A binder for this site on the restriction alleviation protein Lar, from Lachnospiraceae, has to meet mixed chemistry: glutamates, asparagines and basic residues lie alongside exposed nonpolar side chains. None of the binders here has been made or tested, and all structures and binding effects are predictions.

The target sequence is: MRKEWIDIIPQIANDFDSIHQIKCPNCGKNEMEYIYIGDKKTKIGYLQIWCNECLKGIYVSRAVAPQNARFVTYDDDLKNIVPKYEFIEG

The starting nanobody is: QVQLVETGGGLVQAGGSLRLSCVASGGSFSLSRVGWFRQAPGKERDFVAGIYWLGGLTYYQDSVKGRFTISRDNAKNTVYLQMNSLKPEDTAVYYCKAIAFPLEEPGVIIKVWGRGTLVTVSS

Numbering is sequential along each chain, with no antibody scheme applied. Initially, the binder's Arg33, Lys97 and Lys111 pair with target glutamates. Its CDR2 tyrosines meet the target around His20, while CDR3 follows the target loop from Asn80 to Lys84.

## K111H

The change K111H replaces a CDR3 lysine that forms salt bridges with the target's Glu31 and Glu53. Predicted binding improves, and the change is carried forward. His111 rests against the target's Asn52 and hydrogen-bonds to its backbone, while binder Arg33 picks up Glu31 and binder Phe101 reaches Lys79. This arrangement may be worth more than the flexible lysine's charge pairs.

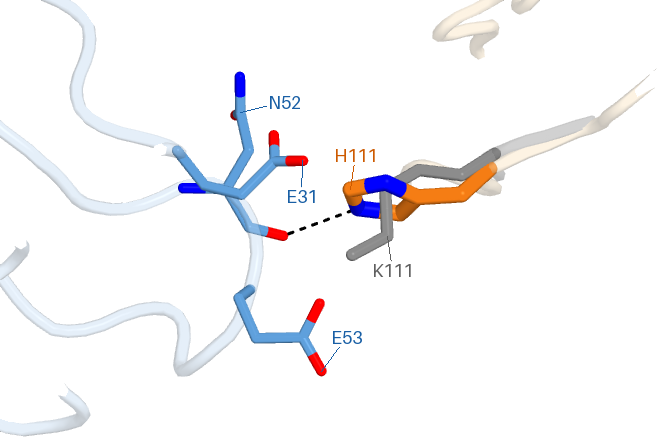
K111H beside target Glu31, Asn52 and Glu53, with the old side chain gray, the new one orange and target residues blue. The close-ups each come from a single predicted structure, whose polar contacts are dashed; the description keeps to bonds found in a majority of the models.

## R33P, L54Q and K97H

This design replaces Arg33, which meets the target's His20, Glu31 and Glu33; Leu54, which touches its Ile81; and Lys97, which pairs with its Glu31. Together the changes sharply decrease predicted affinity. No reliable binding arrangement emerges. Removing positive charge opposite the glutamates is a plausible cause, though the changes cannot be judged separately.

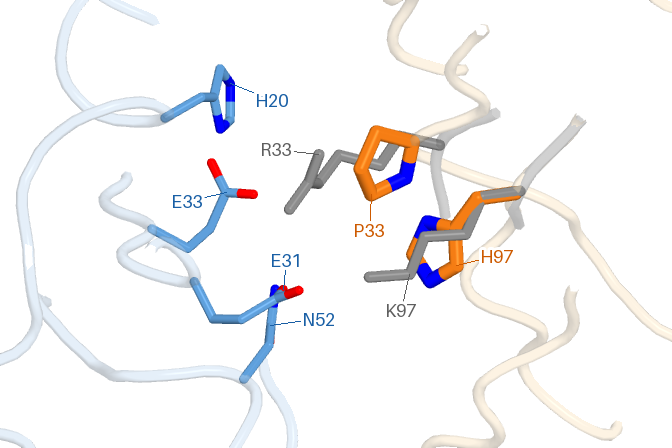
R33P and K97H, overlaid on the earlier pose, near target His20, Glu31 and Glu33.

## F101W, G107W and H111R

In CDR3, Phe101 covers the target from Lys79 to Pro83, Gly107 bonds backbone to backbone with its Lys84, and His111 holds its Asn52. With all three replaced, this is predicted to be a much worse binder. Its placement is uncertain, perhaps because the bulky tryptophans crowd the target loop.

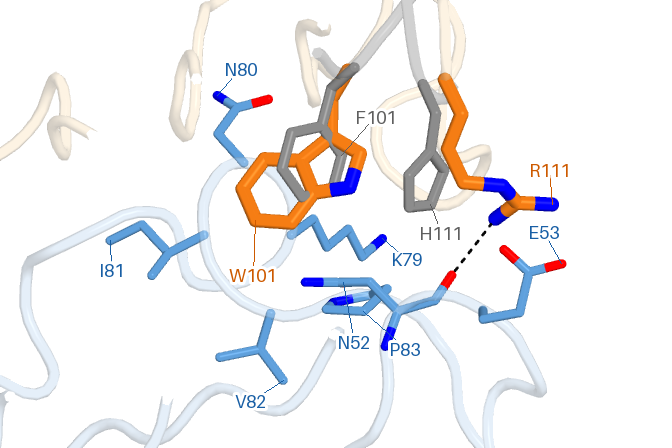
F101W and H111R with target Asn52, Glu53 and Lys79 through Pro83.

## S32M

Ser32 in CDR1 has no lasting contact with the target. With S32M in place, modelled binding is stronger than for the best design so far, and the change is kept. Met32 reaches the target's Glu33, Asn52 and Pro83, although binder Phe101 loses Lys79. The long, flexible side chain probably fills space that serine leaves empty.

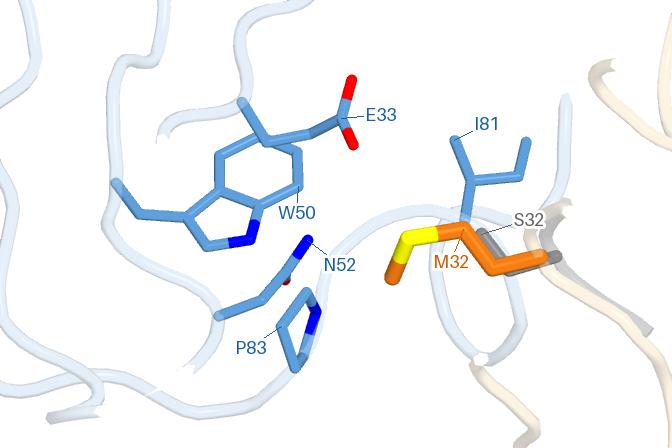
S32M among target Glu33, Trp50, Asn52, Ile81 and Pro83.

## I99M

Ile99 in CDR3 lies against the target's Asn52. After I99M, computed binding moves steeply downward. Met99 still touches Asn52, but the binder's Met32 and Ile109 lose it, and Ile109 also leaves target Leu55. The branched isoleucine may help seat its neighbors.

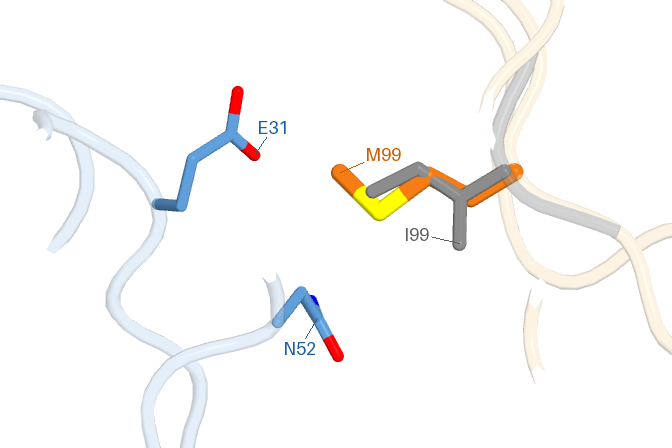
I99M beside target Glu31 and Asn52.

## R33T

Arg33 in CDR1 touches the target's His20 and pairs with its Glu31 and Glu33. Predicted binding after R33T deteriorates greatly, leaving no dependable pose. Short, neutral threonine cannot form salt bridges, which suggests that this position needs charge, reach or both.

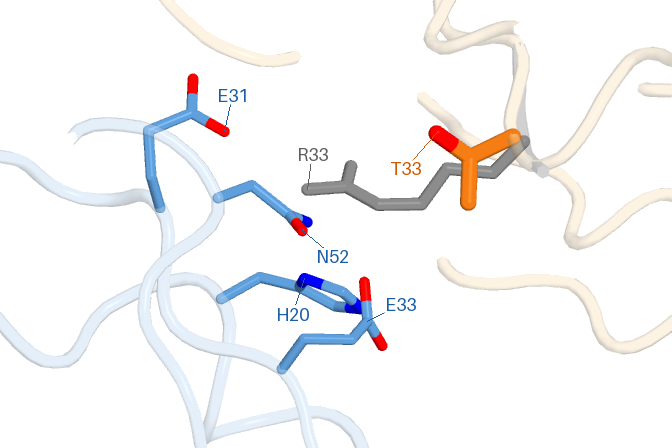
R33T, overlaid on the earlier pose, near target His20, Glu31 and Glu33.

## T58K, L103Y and H111N

The binder's Thr58 and Leu103 only graze the target's Asp17 and Asn80, respectively, while His111 sits against its Asn52. Changing all three greatly decreases expected affinity. Lys58 remains marginal, Tyr103 makes no lasting contact, and Asn111 keeps the hydrogen bond without the packing. Binder Met32 also loses Asn52. Looser contact there may outweigh gains elsewhere, including a salt bridge from binder Glu44 to target Lys23.

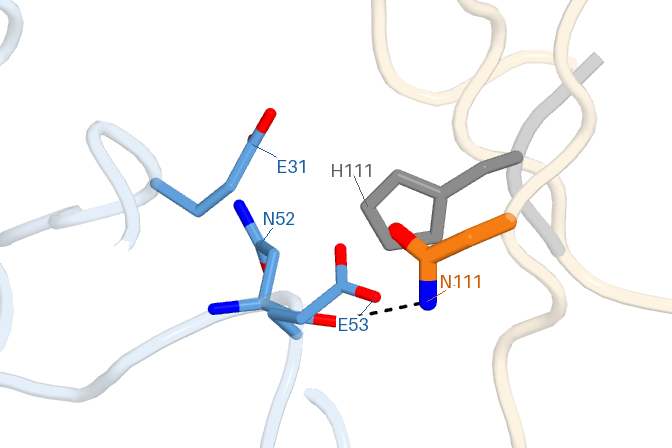
H111N beside target Glu31, Asn52 and Glu53.

## S30L, L103V and G107I

The binder's Ser30 contacts the target's Asn80, Leu103 brushes it, and Gly107 bonds to the backbone of target Lys84. Replacing them yields a much poorer predicted binder. Leu30 keeps Asn80, Val103 sits free, and Ile107 retains the bond while leaning on Lys84. Binder Pro106 gains loop contacts, but Met32 loses target Glu33 and Asn52, possibly an unfavorable trade.

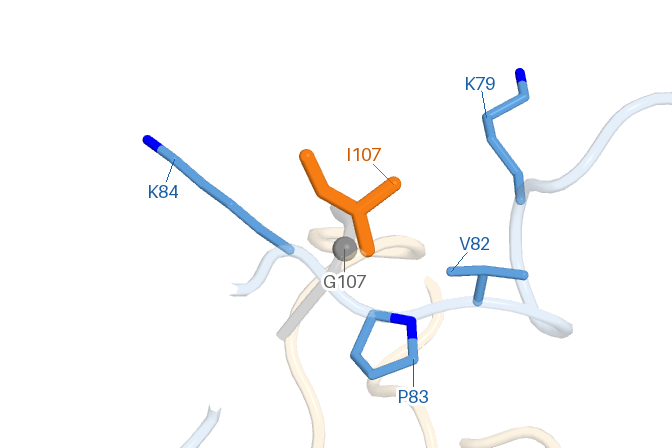
G107I with target Lys79, Val82, Pro83 and Lys84.

## S30A, L54I and L57E

Ser30 in CDR1 touches the target's Asn80, while Leu54 and Leu57 in CDR2 touch its Ile81 and Arg70, respectively. With these changes in place, predicted binding is stronger than for the best design so far, and all three are retained. Ala30 keeps Asn80; Ile54 spans Asn80 and Ile81 and bonds through its backbone to Arg70; and Glu57 forms a salt bridge with Arg70. Binder Met32 loses target Glu33. Better engagement of the arginine may explain the gain, but no single change can claim it.

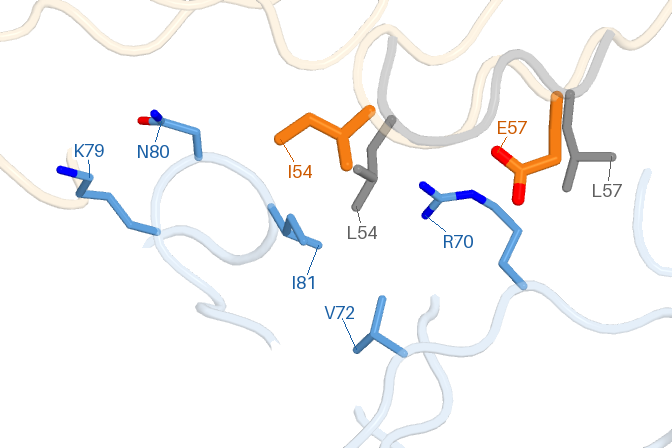
L54I and L57E near target Arg70, Asn80 and Ile81.

## F101I

The ring of binder Phe101 lies along the target's Asn80, Ile81, Val82 and Pro83. After F101I, modelled binding falls sharply. Ile101 reaches only Asn80, and the binder's Met32 and Ile54 also lose contacts. The smaller, branched side chain apparently cannot cover the loop as a flat ring does.

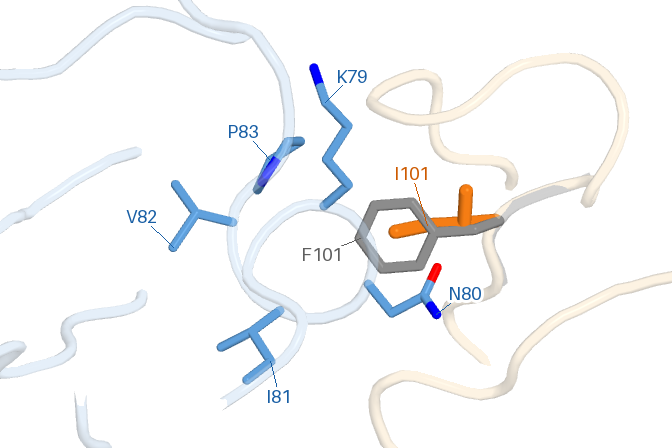
F101I beside target Lys79 through Pro83.

## E57W

Glu57 in CDR2 pairs with the target's Arg70. Predicted binding after E57W remains comparable, so glutamate stays. Trp57 lies against target Ile35, Arg70 and Phe71, and binder Tyr52 gains a hydrogen bond to Arg70 as Ile54 loses one. Broader packing seems to offset the lost salt bridge.

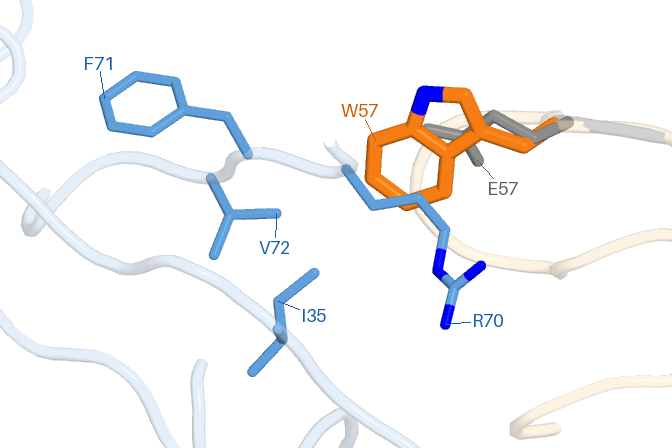
E57W among target Ile35, Arg70, Phe71 and Val72.

## L103E

Leu103 in CDR3 now has no persistent target contact. The L103E change leaves predicted affinity essentially unaltered and is not adopted. Glu103 finds no partner either, probably because it faces solvent.

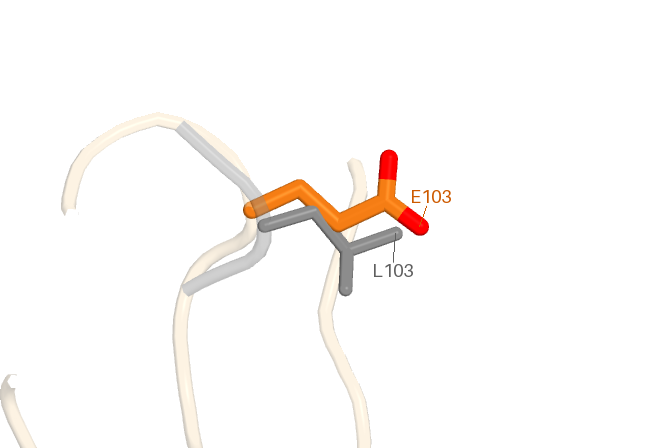
L103E, with no target residue close enough to draw.

## W53G

W53G removes a CDR2 side chain that makes no sustained contact with the target. The result is expected to be a far worse binder. Gly53 also stays clear, but the binder's Ala30 loses target Asn80 and its Met32 loses Asn52 and Pro83, while new contacts appear at target Asp15 and Lys79. Tryptophan may brace the binding loops in a way that flexible glycine cannot.

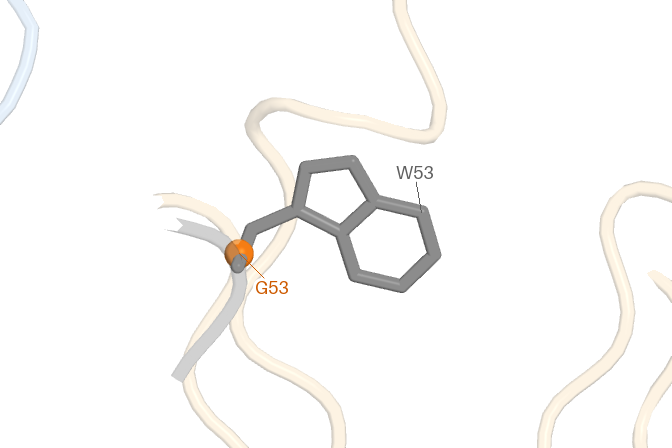
W53G, with no target residue near enough to show.

## V108E

Val108 in CDR3 has no regular partner on the target. With V108E in place, computed binding is about the same as for the best design so far, which keeps valine. Glu108 just brushes target Lys84, and the backbone of binder Pro106 hydrogen-bonds to that lysine. These contacts appear to add little.

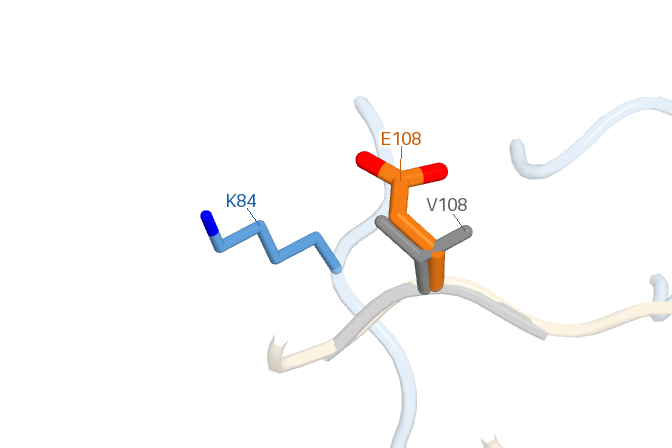
V108E beside target Lys84.

## A30V, Y59R and F101Q

The binder's Ala30 touches target Asn80, Tyr59 rests on target Asp17 and His20, and Phe101 covers target Asn80 through Pro83. After these changes, predicted binding drops steeply, and the binder cannot be placed reliably. Losing the aromatic surfaces is a likely cause, consistent with F101I, though individual contributions are unresolved.

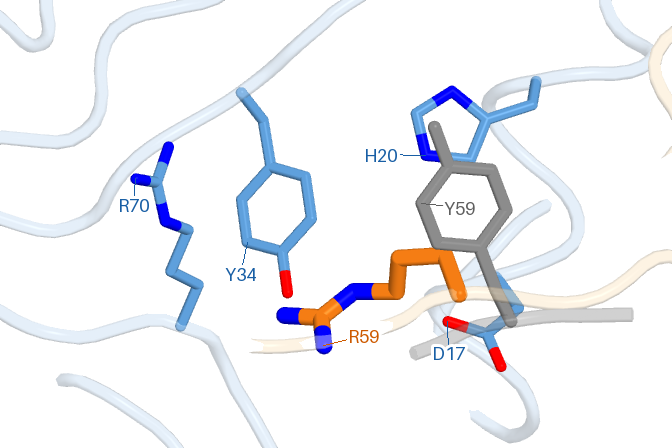
Y59R near target Asp17, His20, Tyr34 and Arg70.

## R33K

Binder Arg33 forms salt bridges with the target's Glu31 and Glu33. Modelled binding after R33K remains comparable, and arginine stays. Lys33 pairs only with Glu33. Set beside R33T, this suggests that a long cation reaching Glu33 is sufficient.

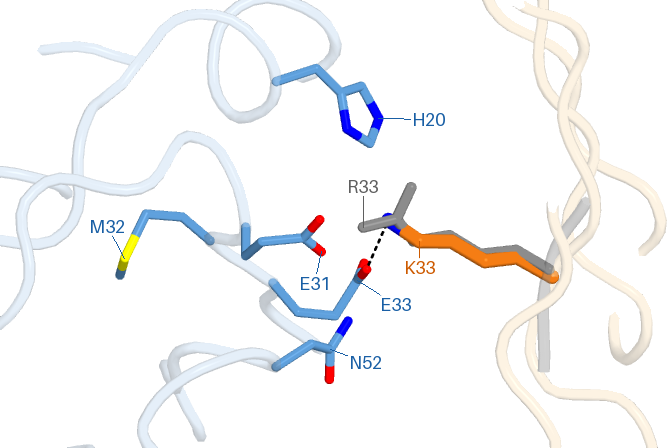
R33K near target His20, Glu31, Glu33 and Asn52.

## I54P, Y59F and I109N

Binder Ile54 meets the target's Arg70, Asn80 and Ile81; Tyr59 its Asp17 and His20; and Ile109 its Asn52, Leu55 and Pro83. These changes greatly decrease predicted affinity. The binder shifts: Pro54 retains only Ile81, Phe59 keeps tyrosine's contacts, and Asn109 hydrogen-bonds to Asn52 and touches Pro83 but leaves Leu55. Binder Met32 disengages too. Lost nonpolar packing may be responsible, as may proline's backbone constraint.

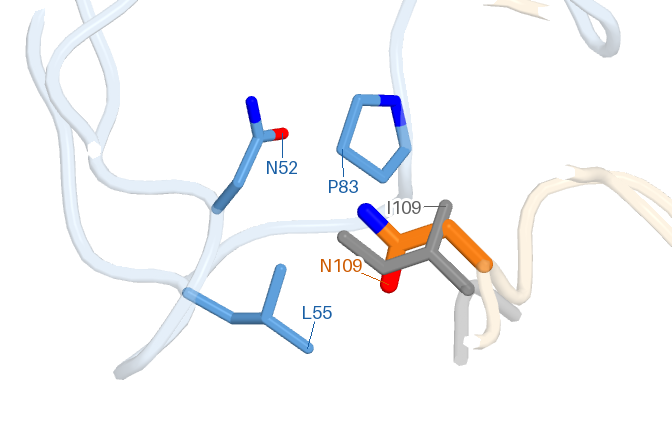
I109N among target Asn52, Leu55 and Pro83.

## Y52K, Y59D and F101L

Binder Tyr52 hydrogen-bonds to the target's His20 and Glu33 and lies against its Arg70, Tyr59 meets its Asp17 and His20, and Phe101 covers its Asn80 through Pro83. Replacing all three gives a much weaker predicted binder with no trustworthy pose. The missing rings probably matter, and Asp59 may also repel target Asp17.

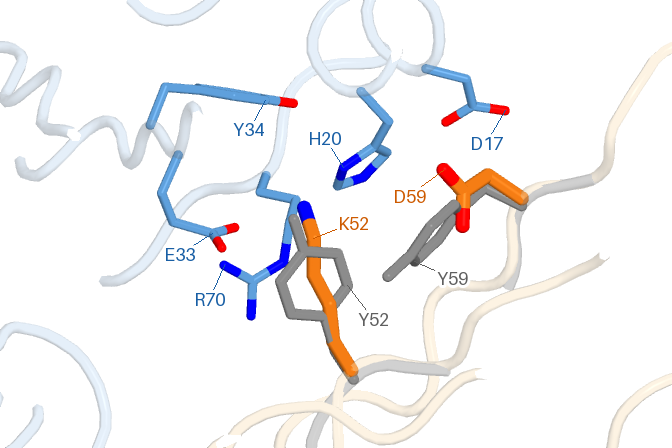
Y52K and Y59D, overlaid on the earlier pose, near target Asp17, His20, Glu33 and Arg70.

## The resulting design

The best design overall carries S30A, S32M, L54I, L57E and K111H. Its interface is modelled with confidence, and it is predicted to bind far better than the starting nanobody.

Its sequence is: QVQLVETGGGLVQAGGSLRLSCVASGGSFALMRVGWFRQAPGKERDFVAGIYWIGGETYYQDSVKGRFTISRDNAKNTVYLQMNSLKPEDTAVYYCKAIAFPLEEPGVIIHVWGRGTLVTVSS

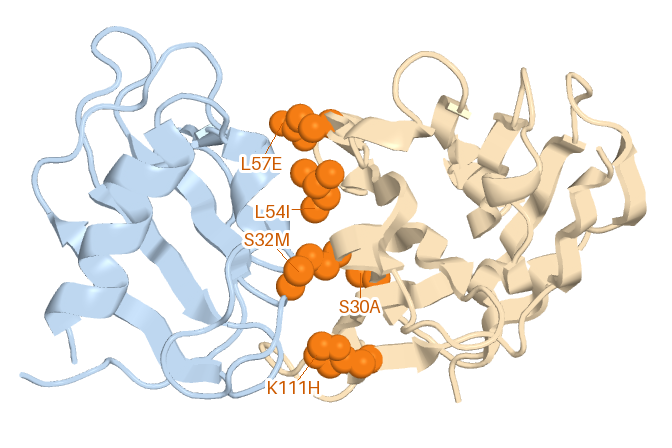
The final complex, with the target pale blue, the binder pale orange and side chains that differ from the start as orange spheres.

The predictions favor a binder with close packing around the target's Asn52 and its loop from Asn80 to Pro83. That means methionine at binder position 32, isoleucine at 99, phenylalanine at 101, histidine at 111 and, less certainly, a nonpolar side chain at 109. They also favor arginine or lysine at 33, facing target Glu33, and glutamate or tryptophan at 57, facing target Arg70. The binder's Tyr52, Tyr59, Lys97 and Gly107 look worth keeping, as do Ala30 and Ile54, although the evidence comes only from combined changes. Positions 103 and 108 tolerate glutamate.

The changes to avoid, on these predictions, are a short neutral residue at binder position 33, loss of the ring at 101 and removal of the Trp53 side chain, despite its lack of steady target contact. Any change that draws binder Met32 away from target Asn52 deserves suspicion, since that loss repeatedly accompanies much weaker predicted binding, even when new contacts form elsewhere.